Researcher: The surface this nanobody covers on phage P2 GpU takes in strands and loops near the target's N-terminus, a patch further along the chain, and the edge of a helix.

The target sequence is: MIGTFGTSIIFEVSEDHVLAFKKLTQDVKGRWASHETLGAKPKKEFLGADAREGALEIYLSAGLGVRPRTTLQALEKMVESGATEYLIIGDMPLSENKYAITAVSEAWNMVYNDGSLVKATVSITLEEYPT

The starting binder is: QVQLQESGGGLVQAGGSLRLSCAASGSIPTDVIMGWYRQAPGKQRELVAAINVGGITLYANSVKGRFTISRDNAANTVYLQMNSLKPEDTAVYYCNVMDILERGSVKSYWGQGTQVTVSS

The two are predicted to dock like this:
């Protein structure tokens, strides 16, 4: 099935997690304050939900109509522009809020002698952008 | 509403070529993902190819190097050029438009499908 980051990035979501992405993680946290109480245990106060944080690891492989460098360039532009988009897995959003791609780490795993990128592993750092 | 009309299906011998077209009409958002899916008898519908407005593409492994997706943004039309066809490509091919709405909800529009039959 298809996965997208807005309409800017399209990737394959494998049921076996073989090619399109290896790992999607998400941290969901609440914010709590501790208040000291003389002669007693501290009291906790719920301050609200924290923005979700996540990571997505994808594999890009050239050939047969796929151009890894084009996808990397789109990701790099999103990071540098502060773009926010919905992260869609199949027909469902990961959150009702958009995510920012806050960092992209690129490993160029295979490059041909002419400099063309053949295989890359991309680690994408995500932070929910609440509205 | 978005309405999708596929054309270009038919019967072809193995090794042959077909070109599918899908014209979208109605109130079509500009920034949508267009694609082709197929369903063979007794199987689940599967992605064949997808393309965004900027020309970024995705292909299923089974069709890479043989099929090419393209779109004409001015005509709201998506194409699938199918070369080196094999009997296992026999399926009903469906056009899809995927729009992403508020809160990340997805609105998908589907064509009626066009039969592609590849004889050995």
């Amino acid at each position: 099935m298809i996965g997208t980051f807005g309409t800017s990035i399209i990737f394959e979501v494998s049921e076996d997690h073989v090619l399109a992405f290896k790992k999607l993680t998400q941290d969901v946290k609440g914010r709590w304050a501790s208040h000291e109480t003389l002669g007693a245990k501290p009291k906790k106060e719920f301050l609200g939900a924290d923005a979700r944080e996540g990571a997505l690891e994808i594999y890009l492989s050239a050939g047969l109509g796929v151009r890894p460098r084009t996808t990397l360039q789109a990701l790099e532009k999103m990071v540098e522009s502060g773009a926010t988009e919905y992260l869609i897995i199949g027909d469902m959003p990961l959150s009702e809020n958009k995510y920012a791609i806050t960092a992209v780490s690129e490993a160029w795993n295979m490059v041909y002698n002419d400099g063309s990128l053949v295989k890359a592993t991309v680690s994408i750092t995500l932070e929910e952008y609440p509205t | 509403q978005v309405q999708l009309q596929e054309s270009g299906g038919g019967l072809v011998q193995a090794g042959g070529s077909l070109r599918l077209s899908c014209a979208a009409s109605g109130s079509i958002p500009t920034d949508v993902i267009m694609g082709w899916y197929r369903q063979a008898p007794g199987k689940q519908r599967e992605l064949v190819a997808a393309i965004n407005v900027g020309g970024i593409t995705l292909y299923a492994n089974s069709v890479k190097g043989r099929f090419t997706i393209s779109r004409d943004n001015a005509a709201n039309t998506v194409y699938l050029q199918m070369n080196s066809l094999k009997p296992e490509d026999t399926a009903v091919y469906y056009c899809n438009v995927m729009d992403i709405l508020e809160r990340g909800s997805v609105k998908s529009y589907w064509g009626q499908g066009t039969q592609v039959t590849v004889s050995s």

Numbering runs sequentially along each chain, with no antibody scheme. How does the binder sit?

Modeller: All structures and binding outcomes here are computed predictions, with nothing measured. The binder's CDR1 meets target T4, T7 and I10. CDR2 covers target I10 to E12 and reaches G65 and T70, while CDR3 lies over target Y86, I88, D91 and E96.

Researcher: Take the binder with Y to R at position 59 and G to D at position 104. Is that variant predicted to strengthen or weaken binding?

Modeller: To weaken it greatly, with no reliable pose. Binder Y59 rests against target G65, and G104 grazes target Y86, I88, P93 and E96. Aspartate there may crowd the site or repel E96, though the arginine could also be responsible. The starting binder remains the working design.

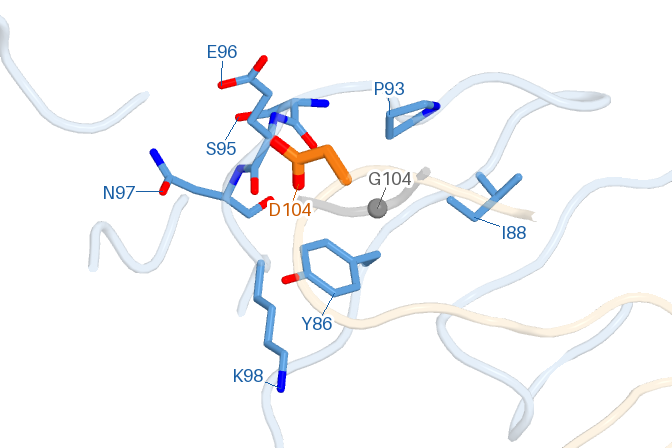
G to D at binder position 104, overlaid on the earlier pose near target Y86, I88, P93 and E96, with the old side chain gray, the new one orange and target residues blue. Only one of the repeated predictions is pictured each time, with dashes for its possible hydrogen bonds; the description keeps to bonds found in a majority of the models.

Researcher: How do I to T at position 51 and G to L at position 104 look for binding?

Modeller: Very poor; predicted binding collapses and the pose is uncertain. Binder I51 only brushes target I10, so threonine might act through the nanobody's own packing. Leucine adds bulk near target Y86 and P93, which suggests that position 104 may lack room even for an uncharged side chain.

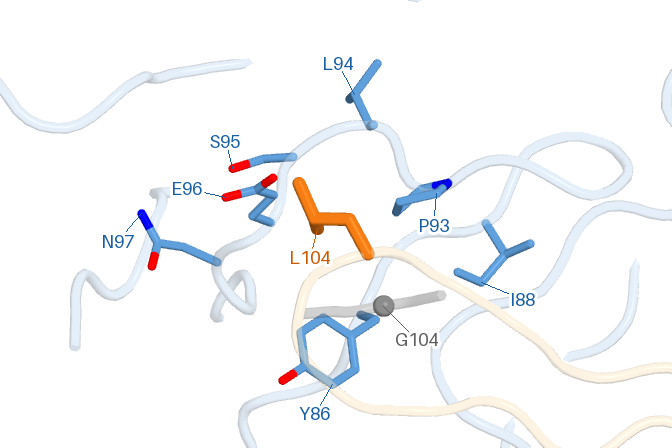
G to L at binder position 104, overlaid on the earlier pose near target Y86, I88 and P93.

Researcher: Are N to T at position 52 and R to N at position 103 an upgrade over the working design?

Modeller: No, they are a large predicted downgrade, without a dependable pose. Binder N52 hydrogen-bonds to the backbone of target T7 and S8, and R103 forms a salt bridge with target E96. Both replacements are shorter and asparagine is uncharged, so either link could be lost.

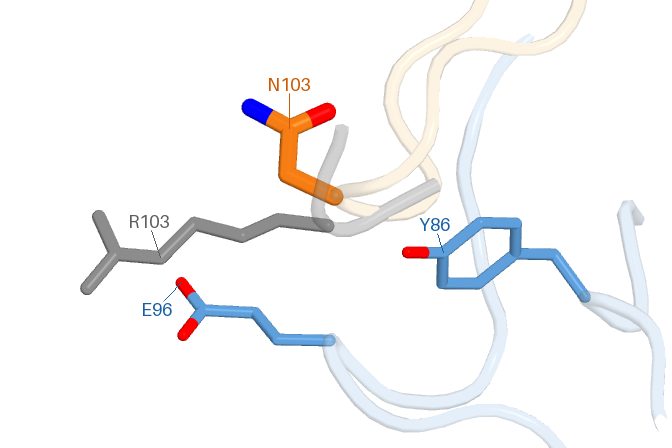
R to N at binder position 103, overlaid on the earlier pose beside target Y86 and E96.

Researcher: Are Y to I at position 59 and V to I at position 106 likely to harm binding?

Modeller: Yes, likely very harmful, and the model finds no convincing placement. Binder Y59 gives up the ring that meets target G65. V106 already fits against target I88 and D91, where an extra carbon might be too much, but the two effects cannot be separated.

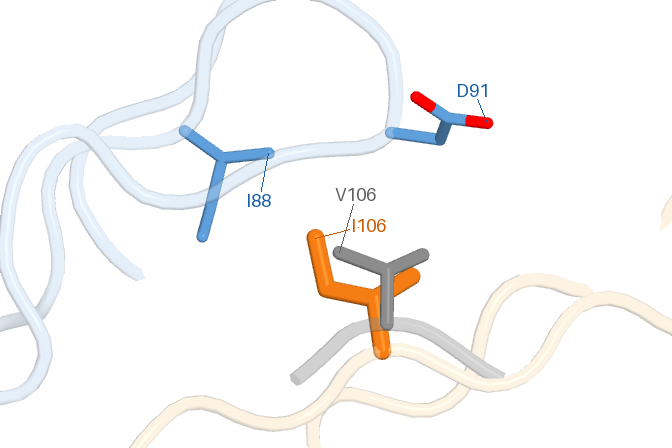
V to I at binder position 106, overlaid on the earlier pose beside target I88 and D91.

Researcher: What do R to K at position 103 and S to R at position 108 do to affinity?

Modeller: They raise predicted affinity, and this becomes the working design. Binder K103 loses the salt bridge to target E96, but still lies against it and keeps the backbone hydrogen bond to target Y86. Binder S108 has no steady contact, whereas the long, positive R108 forms a salt bridge with target D91. That new pairing plausibly explains the gain, although neither edit appears alone.

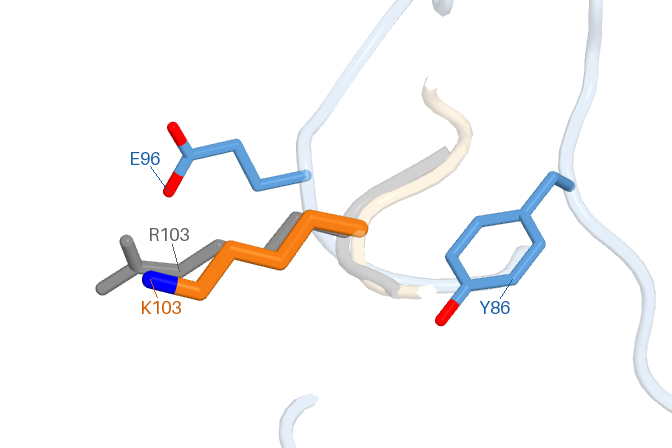
R to K at binder position 103, beside target Y86 and E96.

Researcher: Do Y to M at position 59 and K to I at position 103 enhance binding?

Modeller: No, they sharply reduce predicted binding and leave the pose unresolved. Binder Y59, now against target G65 and V66, becomes a flexible chain. At 103, a branched hydrophobe replaces a positive side chain beside acidic target E96, probably a poor match. Both edits are dropped.

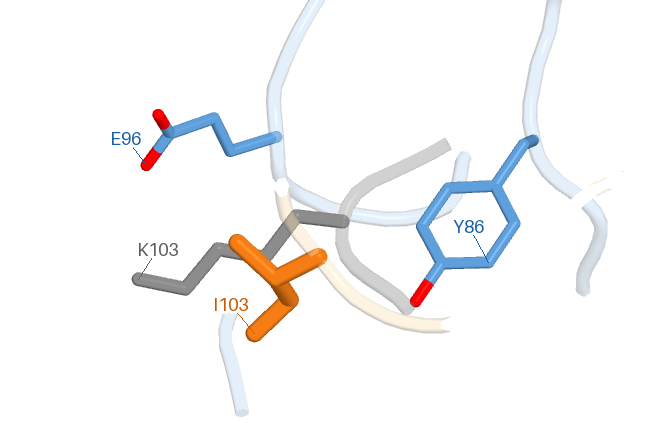
K to I at binder position 103, overlaid on the earlier pose beside target Y86 and E96.

Researcher: Would I to M at position 33 with I to V at position 56 strengthen or weaken binding?

Modeller: The pair is predicted to weaken it greatly. Binder M33 keeps target T7 and I10 but loses T4, and the shorter V56 leaves target T70, only skimming S8 and I10. Binder D31, N52 and L58 also lose some packing, though K64 gains contact with target L64. Side-chain shape seems to matter as well as hydrophobicity.

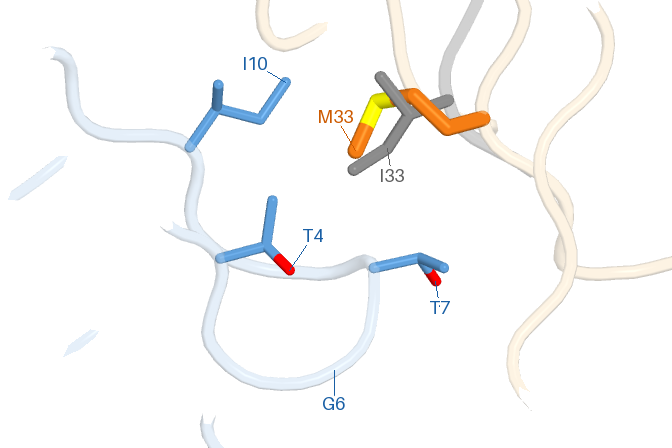
I to M at binder position 33, with target T4, T7 and I10.

Researcher: How does binding look with T to A at position 57 and I to L at position 100?

Modeller: Poor; predicted binding deteriorates. Alanine lacks the hydroxyl of binder T57, and the hydrogen bond to the target G65 backbone disappears. Binder L58 also slips off target I2. L100 keeps the isoleucine's contacts with target G6, Y86 and I88, so the visible losses are in CDR2, though that does not clear leucine.

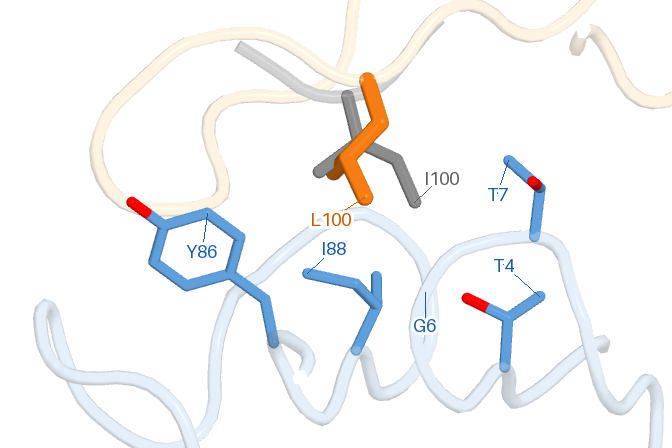
I to L at binder position 100, with target G6, Y86 and I88.

Researcher: Is L to W at position 58, together with I to L at position 100, an upgrade?

Modeller: No, it is a steep predicted downgrade, with no trustworthy pose. Binder L58 nestles among target I2, I10, F11 and E12, where tryptophan's double ring may not fit. The edit at 100 could contribute too.

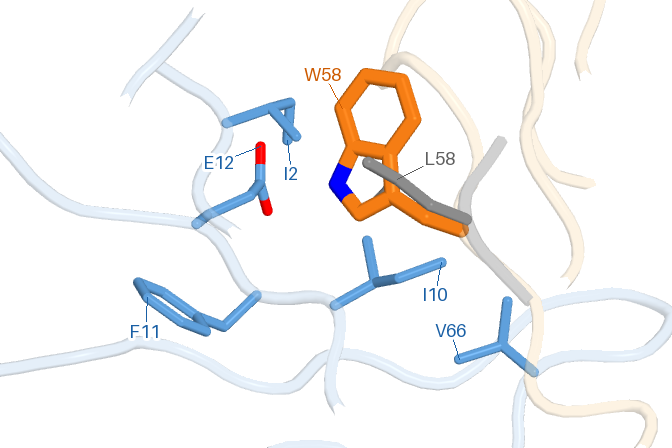
L to W at binder position 58, with target I2, I10, F11 and E12.

Researcher: Are M to R at position 98 and I to V at position 100 likely to be harmful?

Modeller: Yes, likely very harmful; the binder has no settled placement. In the working design, binder M98 touches target T4, and arginine would bring a charge into largely nonpolar surroundings. Valine at 100 has less reach toward target G6, Y86 and I88. Either could undermine the fit.

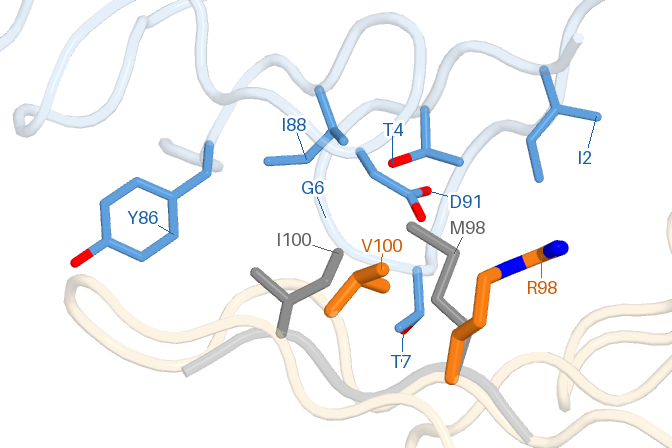
M to R at binder position 98 and I to V at position 100, overlaid on the earlier pose near target T4, G6, Y86 and I88.

Researcher: What happens to affinity with I to T at position 56 and G to M at position 104?

Modeller: Predicted affinity falls a long way, and no clear pose emerges. Binder I56, against target T70, becomes smaller and more polar. Methionine again puts a side chain at 104, close to target Y86, where the loop may need glycine's small size or backbone freedom.

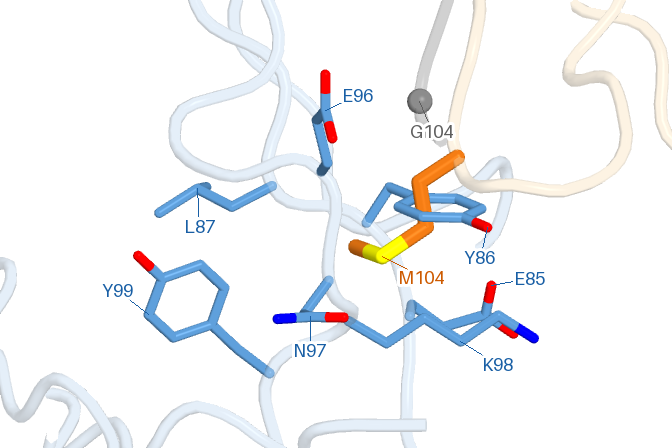
G to M at binder position 104, overlaid on the earlier pose near target Y86 and E96.

Researcher: Does the variant with I to K at position 51 and Y to I at position 59 enhance binding?

Modeller: Yes, it enhances predicted binding and becomes the working design. Binder I59 keeps target V66, a natural hydrophobic partner, and lets go of G65, while K51 only grazes target I10 and G65. Binder I56 gains target I9 and I10, and D31 gains a backbone hydrogen bond to target T7. In exchange, binder D31 and N52 lose some packing, and T57 loses its hydrogen bond to target G65.

The benefit may come from the loops resettling. Isoleucine at 59 also appears in an earlier, much weaker variant, so its effect may depend on the accompanying edits.

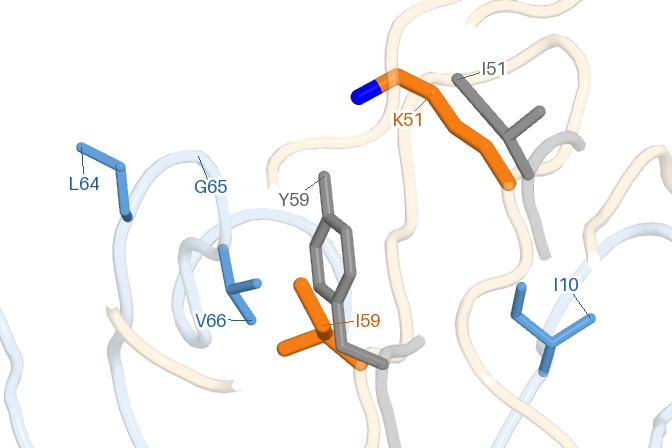
I to K at binder position 51 and Y to I at position 59, with target I10, G65 and V66.

Researcher: On this working design, do L to W at position 58 and I to L at position 100 strengthen or weaken binding?

Modeller: They are again predicted to weaken it greatly, with the pose in doubt. Binder L58 and I100 have the same target partners as before, so the changes in CDR2 apparently make no room for this pair.

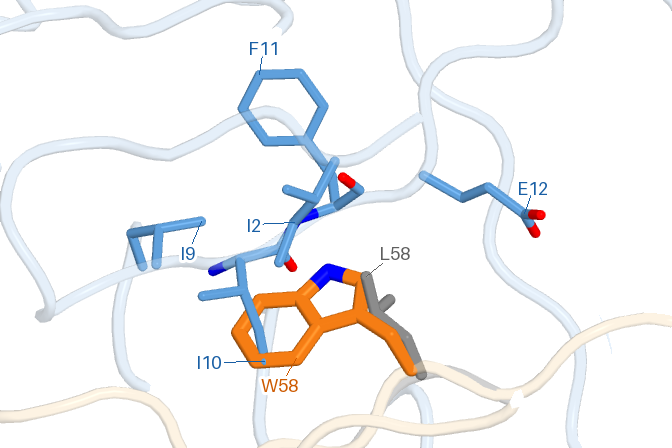
L to W at binder position 58, overlaid on the earlier pose near target I2, I10, F11 and E12.

Researcher: How do I to L at position 100 and E to D at position 102 look?

Modeller: Very poor; predicted binding deteriorates badly. Binder L100 now touches target G6 and T7 but loses Y86 and I88, and binder D31 loses a hydrogen bond to T7. Position 102 only brushes target Y86 with either acid. Isoleucine's branching may hold both patches more reliably, although aspartate could also shift the loop.

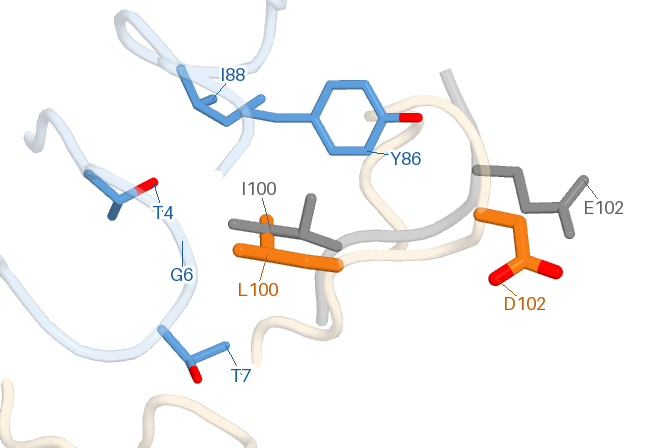
I to L at binder position 100 and E to D at position 102, with target G6, T7, Y86 and I88.

Researcher: Are I to W at position 33 and G to M at position 104 an upgrade?

Modeller: No, a severe predicted downgrade, with no credible pose. Binder I33 fits against target T4, T7 and I10, and G104 lies just off target Y86, I88 and P93. Both edits add bulk, so crowding at either site is plausible.

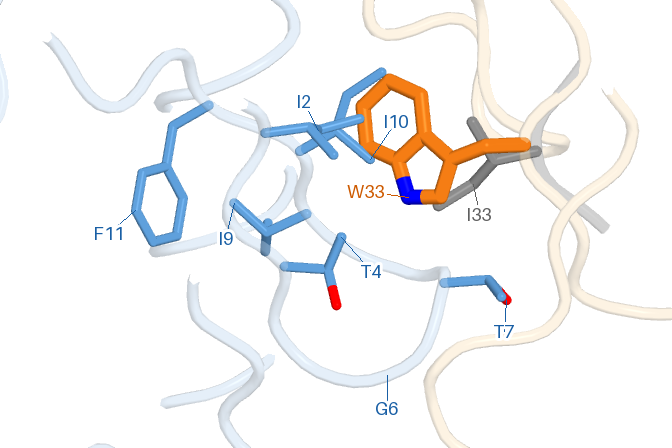
I to W at binder position 33, overlaid on the earlier pose near target T4, T7 and I10.

Researcher: Is harm likely from I to T at position 33 and L to V at position 58?

Modeller: Yes, the predicted harm is large. Binder T33 retains only a faint touch on target I10. V58 keeps I10 and picks up target V18, but loses I2, F11 and E12. The hydrogen bonds from binder D31 to target T7 and from N52 to target S8 also go. New packing by binder N52 and M98 does not compensate, suggesting that the smaller side chains underfill this patch.

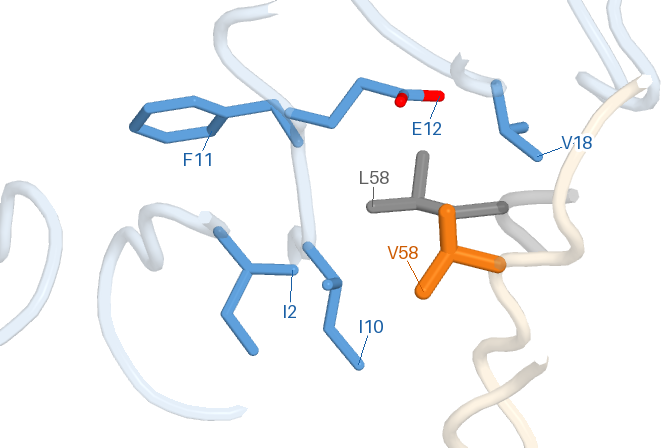
L to V at binder position 58, with target I2, I10, F11, E12 and V18.

Researcher: What do I to Y at position 33 and I to F at position 59 do to affinity?

Modeller: They lower predicted affinity greatly, and the pose is unreliable. Binder I59 touches target V66, but earlier designs accommodate a ring there. That puts more suspicion on tyrosine at 33, against target T4, T7 and I10, without isolating it.

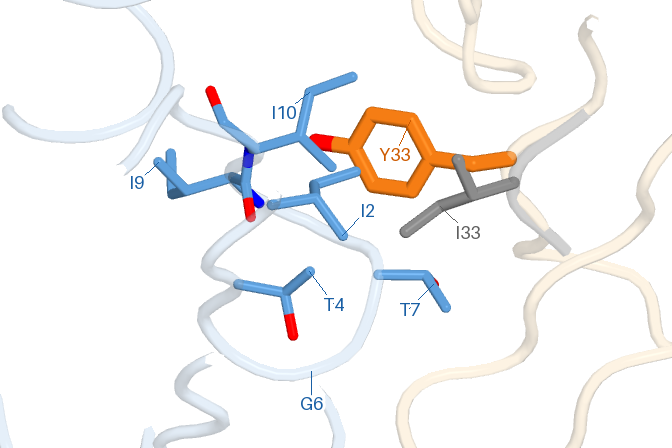
I to Y at binder position 33, overlaid on the earlier pose near target T4, T7 and I10.

Researcher: Which design comes out best overall?

Modeller: The working design with I to K at position 51, Y to I at position 59, R to K at position 103 and S to R at position 108. Its predicted binding is far better than the start's, with moderate confidence in the interface.

Its sequence is: QVQLQESGGGLVQAGGSLRLSCAASGSIPTDVIMGWYRQAPGKQRELVAAKNVGGITLIANSVKGRFTISRDNAANTVYLQMNSLKPEDTAVYYCNVMDILEKGSVKRYWGQGTQVTVSS

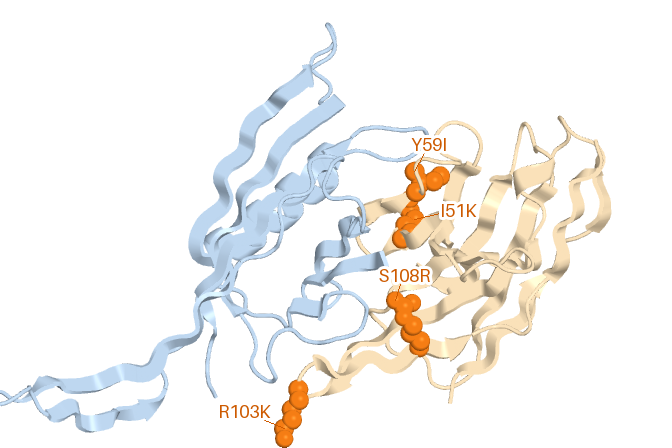
The whole final complex, with the target pale blue, the binder pale orange and side chains that differ from the start as orange spheres.

Researcher: What does this target want from a binder?

Modeller: The predictions favor medium-sized aliphatic side chains at the center: binder I33 and L58 around target I10, I100 and V106 against target I88, and I56 reaching from target I9 to the helix at T70 and T71. Binder M98 adds contact with target T4, and I59 with target V66.

Around these, they favor hydrogen bonds from binder D31 and N52 to the target's T7 and S8 stretch, and long, positive side chains facing its acids: binder R108 at target D91 and K103 beside target E96.

They disfavor larger or smaller replacements at binder positions 33 and 58, leucine or valine at 100, loss of the charge at 103, and added side chains at G104. Since every variant pairs two edits, each preference for a single position remains an inference.